Signal peptidase I, the bacterial enzyme that removes signal peptides from exported proteins, poses an awkward chemical problem at this site. Its strands and loops are largely polar and acidic, with only scattered hydrophobic side chains, so a binder must compensate for the water it displaces.

The target sequence was: MSQIQSPTLFDLVLWIFRRRHRFQIEGLSMLPTLKDGDEVLIDRSAYQRSQPQINDLVILRHPHQPNFYLIKRITAIESQGQTCFVEGDNREASTDSNHFGWISQGLLVGKVTSLFL

The starting nanobody was: QVQLVESGGALVQPGGSLRLSCAASGFISSMSTMRWYRQAPGKEREWVATIDLSYGYTAYEDSVKGRFTISRDDARNTVYLQMNSLKPEDTAVYYCAKPNPYNPDGFYYLSWGQGTQVTVSS

Predicted structure:
Amino acid sequence: MSQIQSPTLFDLVLWIFRRRHRFQIEGLSMLPTLKDGDEVLIDRSAYQRSQPQINDLVILRHPHQPNFYLIKRITAIESQGQTCFVEGDNREASTDSNHFGWISQGLLVGKVTSLFL
Amino acid sequence: QVQLVESGGALVQPGGSLRLSCAASGFISSMSTMRWYRQAPGKEREWVATIDLSYGYTAYEDSVKGRFTISRDDARNTVYLQMNSLKPEDTAVYYCAKPNPYNPDGFYYLSWGQGTQVTVSS
């Protein structure tokens, strides 16, 4: 449930061709799946052609403080993916949709595809 | 630019207690974390504890869990590390650190304090 995979050769090739980007995790909200300071690969274009899916791990902008990034898991979807409910895997240490409600898909920065290294 | 200043390091006997403080100058977002690290002579700097400044959630490295407590004051500009049941292995320079806001490439650097020496010996 909380598993994130190591990068495949495909992910590393896509990173080299700038189709994946590294992102560094801050905070405790995704423990044990991701630790504070972990690096992940993200696909910044994942939702340009595809709808968000339940269980996607995403980087998003905070809905009320847009200069801040969050990392959360999509746990519910409405309006054909136009709004998402997001939660941290560490329920006890997550500020998420249980606090700020459903978020617009437009706040999604990218989909996490793998742990980097 | 936030500056961090640790204080409270001292020489203590095994089994003793000590409280470290980390005072921050400047704004610290409630969406951020504050961390304690330590570095013993000749060893790599290691993470000790983290506190989330929004709701006060905490996490600890296994060897200090149950003995150390990270906390903050209500002003959110100072964090503490309460260290109980101190052991000689806890001897190190203790640093507080804060992630800076993400740069455009999705990374952040840590702002570090200068450190405070804790020595546990009889």

All structures and binding changes described here were predicted computationally, not observed. Residues are numbered sequentially along each chain, without an antibody numbering scheme. Each mutant was compared with the parent sequence, meaning the best design up to that point.

## S32R/T58S/F107S

The mutant S32R/T58S/F107S came out far behind in the prediction and could not be placed reliably. In the parent, F107 of CDR3 lay against target R22, Q24 and E39, whereas binder S32 and T58 only grazed the surface. Losing the ring was a plausible cause, though not an isolated one.

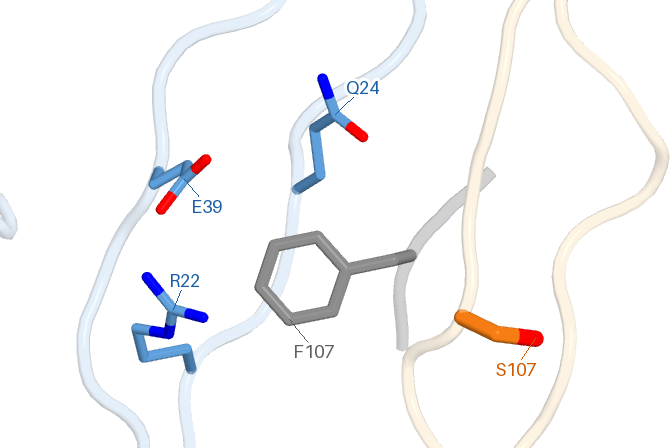
F107S overlaid on the parent pose near target R22, Q24 and E39, with the old side chain gray, the new one orange and target residues blue. In every panel, a dashed line is a polar contact in that particular model; the text goes by what most predictions agree on, which may be fewer bonds.

## Y57V/T58A/N103D

By the model, Y57V/T58A/N103D was far more likely to bind, and it became the parent sequence. In CDR2, valine gave up the tyrosine's hydrogen bond to the target E92 backbone and rested against target A93 and H99. Binder A58 was peripheral and D103 made no lasting contact, so the contacts did not readily explain the gain.

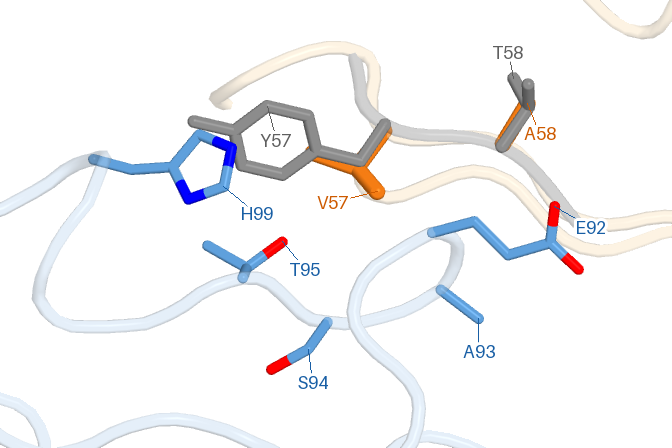
Y57V/T58A near target E92, A93 and H99, with the old binder overlaid on the new pose.

## M31Q/Y108L

M31Q/Y108L fell far behind in the prediction. Binder M31, in CDR1, had packed against target H62, Q65 and F68, but glutamine merely brushed the surface. Binder L108, in CDR3, still met target Q24 and E26 but lost the tyrosine's contact with I25 and hydrogen bonds to Q24 and D36. The backbone bond from binder G106 to target Q24 also disappeared, suggesting a loosened loop.

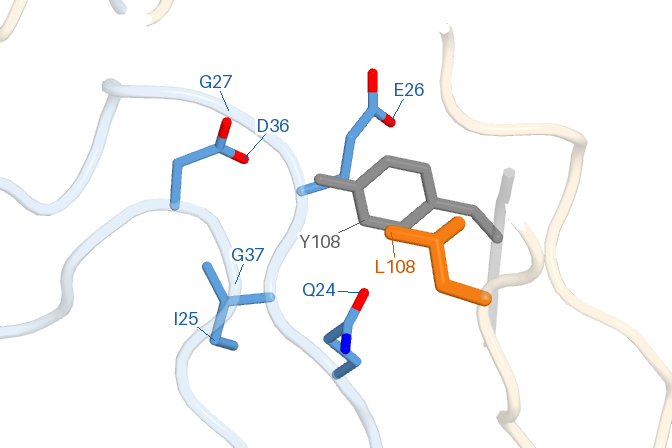
Y108L beside target Q24, I25, E26 and D36.

## S30I/M31Y

With S30I/M31Y the design came out ahead in the prediction, and both substitutions were kept. Binder Y31 preserved packing against target H62 and F68, reached T95 and hydrogen-bonded to H62. Because binder I30 had no persistent partner, the tyrosine's ring and hydroxyl were the likelier contributors, although the two changes were not separated.

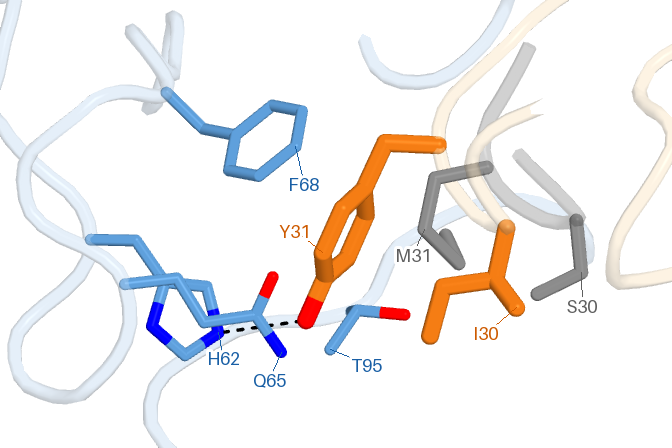
S30I/M31Y near target H62, F68 and T95, with the old binder overlaid on the new pose.

## T33H/Y55M/A58V

The model rated T33H/Y55M/A58V much less likely to bind and gave it no dependable pose. Binder T33 had hydrogen-bonded to target E26, and binder Y55 to target T95 and the S94 backbone. Methionine lacks the tyrosine's hydroxyl, and histidine may have been too bulky to replace threonine.

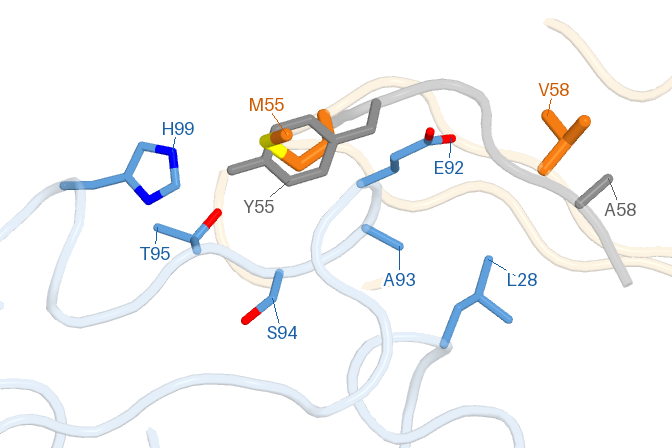
Y55M/A58V near target L28, S94 and T95.

## S29F/Y55G/A58F

S29F/Y55G/A58F also finished far behind in the prediction, its position unresolved. Glycine removed the side chain that had engaged target A93, S94 and T95. The phenylalanines replaced small residues near target F68 and L28, so crowding may have contributed.

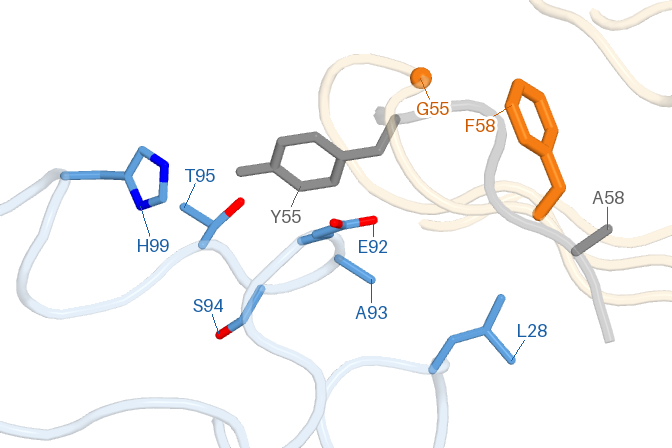
Y55G/A58F near target L28, A93 and S94.

## Y31F/Y108F

Y31F/Y108F left the nanobody far less likely to bind, by the model, and no reliable complex emerged. Both rings remained, and only their hydroxyls were removed. Binder Y31 had hydrogen-bonded to target H62, and binder Y108 to the target I25 backbone, so at least one of these bonds probably mattered.

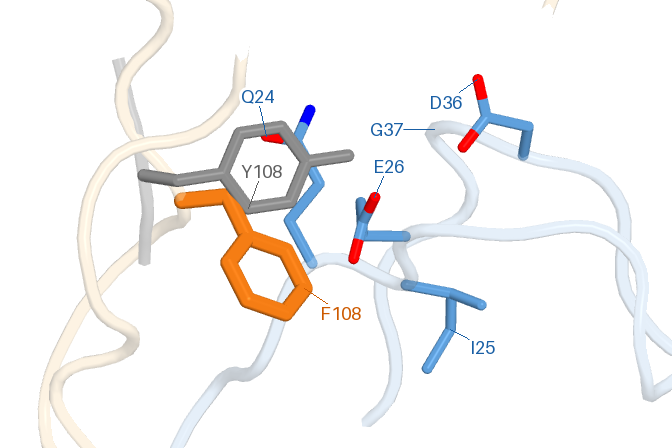
Y108F beside target Q24, I25 and E26.

## T50Y/Y108T

The prediction put T50Y/Y108T far behind, without a settled pose. Threonine was probably too short to reproduce the packing of binder Y108 along target Q24, I25 and E26. Binder T50 had fitted against target L28 and hydrogen-bonded to target D36, where a tyrosine may have lacked room.

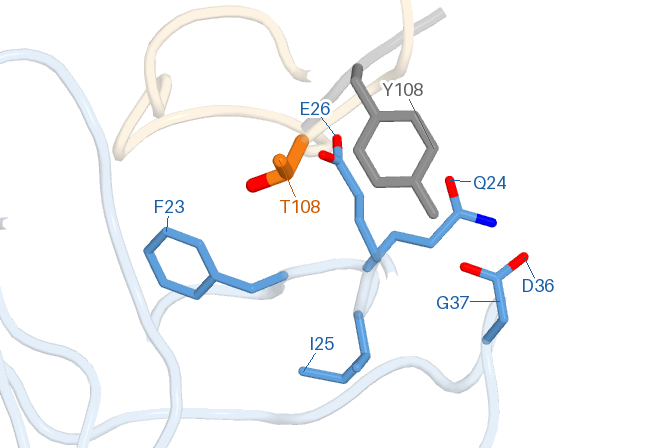
Y108T beside target Q24, I25 and E26.

## V57Y/D103G

V57Y/D103G came out behind in the prediction. The restored tyrosine added target L28 and N90 to valine's partners, E92 and A93, while glycine lost a marginal contact with target Y69. However, binder Y55 lost its bond to the target S94 backbone, and binder T50 its packing against target D36. These shifts may have offset the wider coverage.

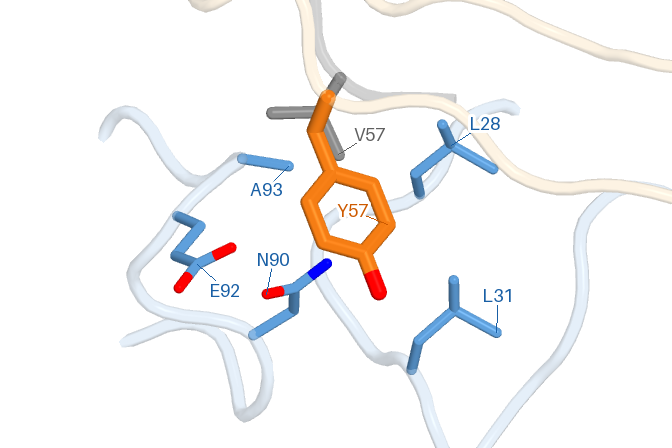
V57Y among target L28, N90, E92 and A93.

## S32K/A58Y/D103V

By the model, S32K/A58Y/D103V was much less likely to bind, and its placement was uncertain. The replaced residues had only skimmed target E26, L28 and Y69, respectively, so lost contacts explained little. A bulky residue at binder position 58 or a hydrophobic one at 103 may have been poorly accommodated.

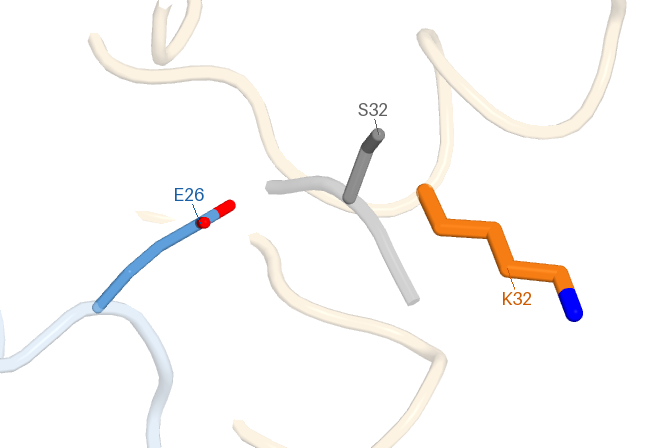
S32K overlaid on the parent pose beside target E26.

## S32K/V57Y/D103G

S32K/V57Y/D103G moved ahead in the prediction and became the parent sequence. Binder K32 lay along target E26 and hydrogen-bonded to its backbone, while binder Y57 again spanned target L28, N90, E92 and A93. Binder Y31 withdrew from target F68 and T95.

Only the lysine distinguished this mutant from V57Y/D103G, which had fallen behind the same parent, so S32K accounted for the reversal. Its long, positively charged side chain presumably suited the acidic surroundings.

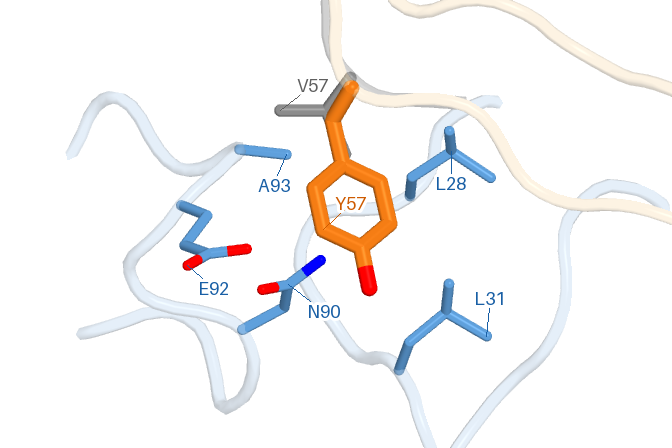
V57Y beside target L28, L31, N90, E92 and A93.

## K32S/Y55T/Y102R

K32S/Y55T/Y102R trailed far behind in the prediction. Binder S32 hydrogen-bonded to target E26 without the lysine's packing, and binder T55 reached target A93 but not S94 or T95. In CDR3, arginine kept the tyrosine's contacts with target F23 and Y69 but lost its bond to the target E26 backbone. Any of these losses could have contributed.

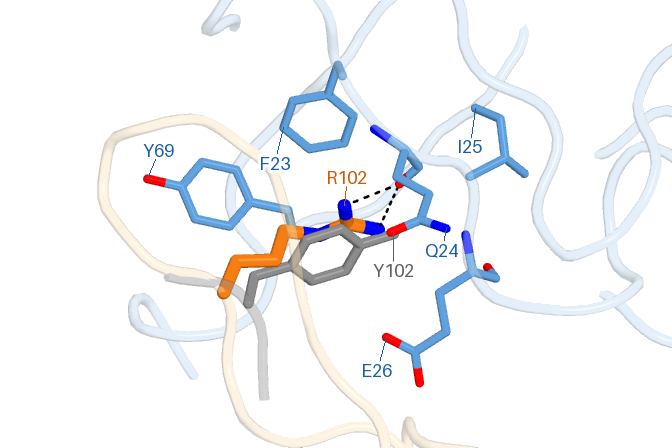
Y102R near target F23, Q24, E26 and Y69.

## Y55F/Y57T/P99M

The model found Y55F/Y57T/P99M far less likely to bind and could not position it securely. Phenylalanine could not retain the hydrogen bond to target T95, and threonine offered less surface to target L28 and N90. Replacing binder P99, which rested against target E26, may also have made CDR3 more flexible.

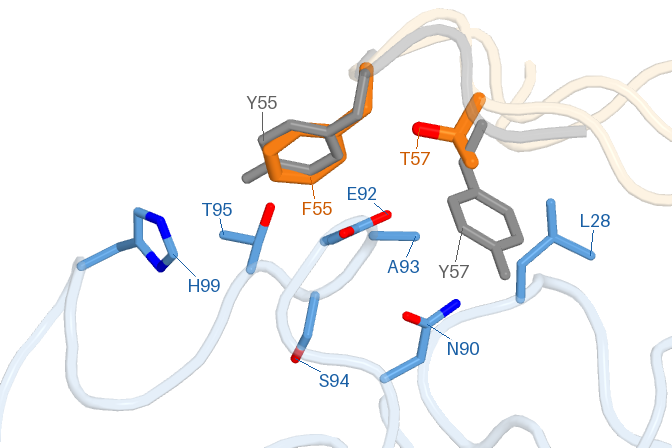
Y55F/Y57T near target L28, N90, A93 and T95.

## D52V/G106S/Y108R

D52V/G106S/Y108R came out far behind in the prediction, with no trustworthy pose. Binder D52 had been marginal, but G106 had paired backbone to backbone with target Q24, possibly in a conformation easiest for glycine. Arginine also replaced the aromatic ring lying along target Q24, I25 and E26.

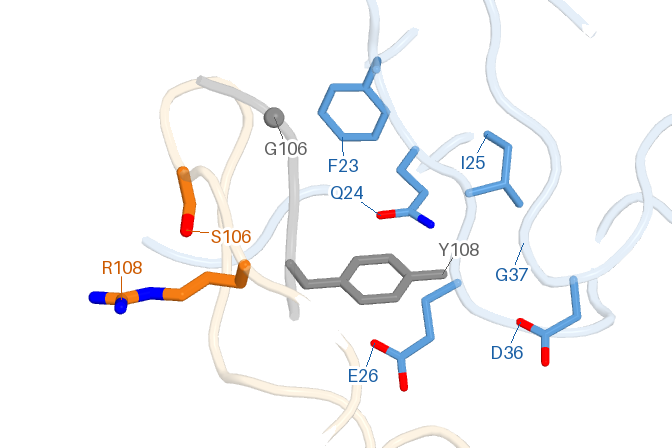
G106S/Y108R overlaid on the parent pose near target Q24, I25 and E26.

## D52E/Y57V

Binding was far less likely for D52E/Y57V, by the model. Binder E52 gained a hydrogen bond to target T95, and binder K32 a salt bridge to target E26. Valine relinquished target L28, N90 and E92, and binder Y55 slipped off target S94. Since valine had served in earlier parents, the longer acid may have disturbed CDR2, but the contacts left the large decline unexplained.

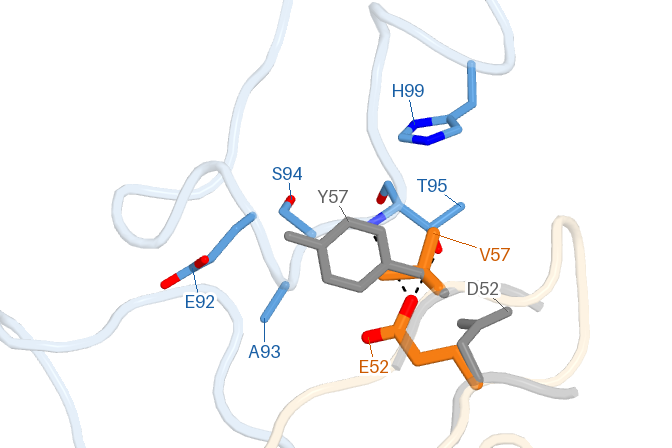
D52E/Y57V near target A93, T95 and H99, with the old binder overlaid on the new pose.

## Y102M/G106F

The prediction placed Y102M/G106F far behind. Binder F106 kept the backbone bond to target Q24 and packed against target F23, I42 and Y69, while binder M102 made no stable contact. The new ring thus covered some of the tyrosine's former surface but could not replace its hydrogen bonds to the target Q24 and E26 backbone, a plausible reason for the decline.

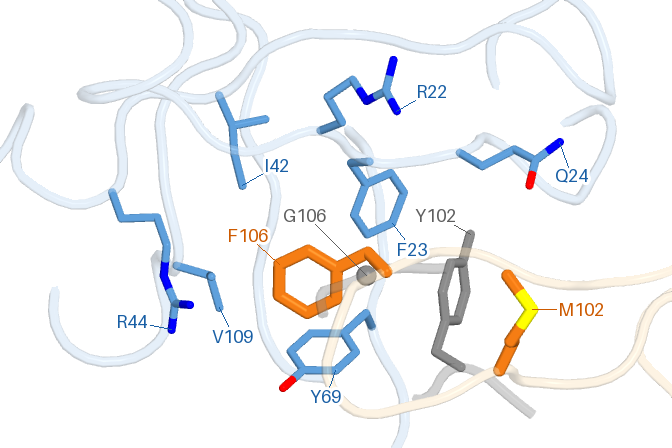
Y102M/G106F near target F23, Q24, I42 and Y69.

## Y57K/Y102R

Y57K/Y102R was much less likely to bind, by the model. Binder K57 formed a salt bridge with target E92, but binder R102 disengaged and F107 lost its packing against target Q24 and E39. The new charge pair apparently could not compensate for the missing tyrosines.

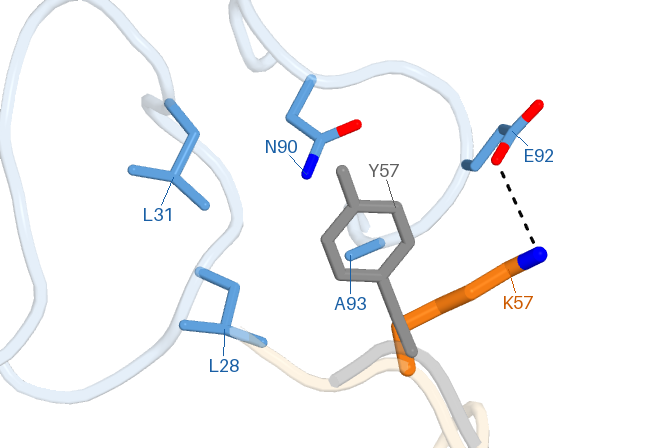
Y57K near target N90, E92 and A93.

## T33D/Y102V/F107T

T33D/Y102V/F107T landed far behind in the prediction and lacked a credible pose. It removed aromatic rings from the target surface around R22, F23 and Q24. It also put a carboxylate where binder T33 had bonded to target E26, probably introducing repulsion.

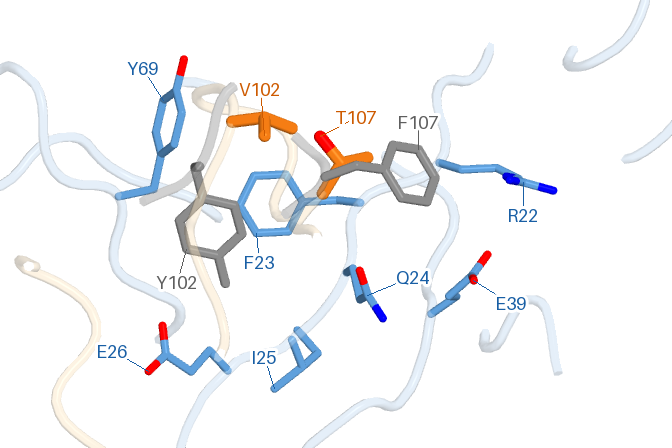
Y102V/F107T overlaid on the parent pose near target R22, F23, Q24 and Y69.

## The preferred interface

The best design overall came from the S32K/V57Y/D103G mutant and was, by the model, far more likely to bind than the starting nanobody. Its net substitutions were S30I/M31Y/S32K/T58A/N103G.

Its sequence was: QVQLVESGGALVQPGGSLRLSCAASGFISIYKTMRWYRQAPGKEREWVATIDLSYGYAAYEDSVKGRFTISRDDARNTVYLQMNSLKPEDTAVYYCAKPNPYGPDGFYYLSWGQGTQVTVSS

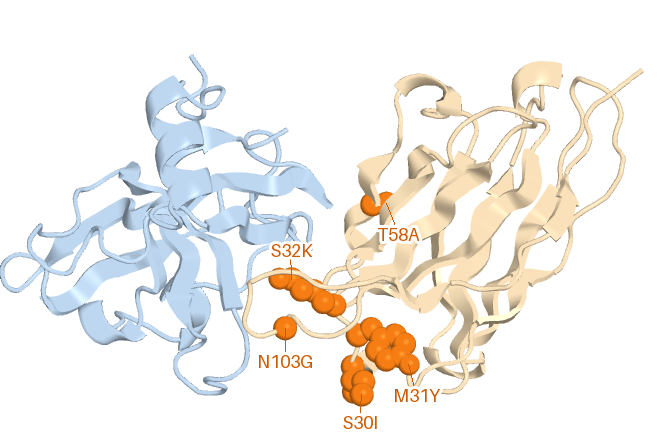
The final complex, with the target pale blue, the binder pale orange and side chains that differ from the start as orange spheres.

The predictions favored side chains that combined packing with hydrogen bonding. In CDR3, this meant tyrosines at 102 and 108, which bonded to the target backbone from Q24 to E26. They were supported by an aromatic residue at 107, with glycine at 106 and proline at 99. In CDR1, the model preferred tyrosine at 31, together with lysine at 32 and threonine at 33 facing target E26, while binder R35 paired with target D36.

In CDR2, it favored threonine at 50 and a tyrosine at 55 reaching target A93 to T95. Position 57 accepted valine or tyrosine depending on context. Designs fared poorly in the prediction when they lost the aromatic residues at 55, 102, 107 or 108, removed tyrosine hydroxyls, or added bulk at 50 or 58. Because these substitutions came in groups, such preferences remained inferences, and only the predicted benefit of K32 was directly isolated.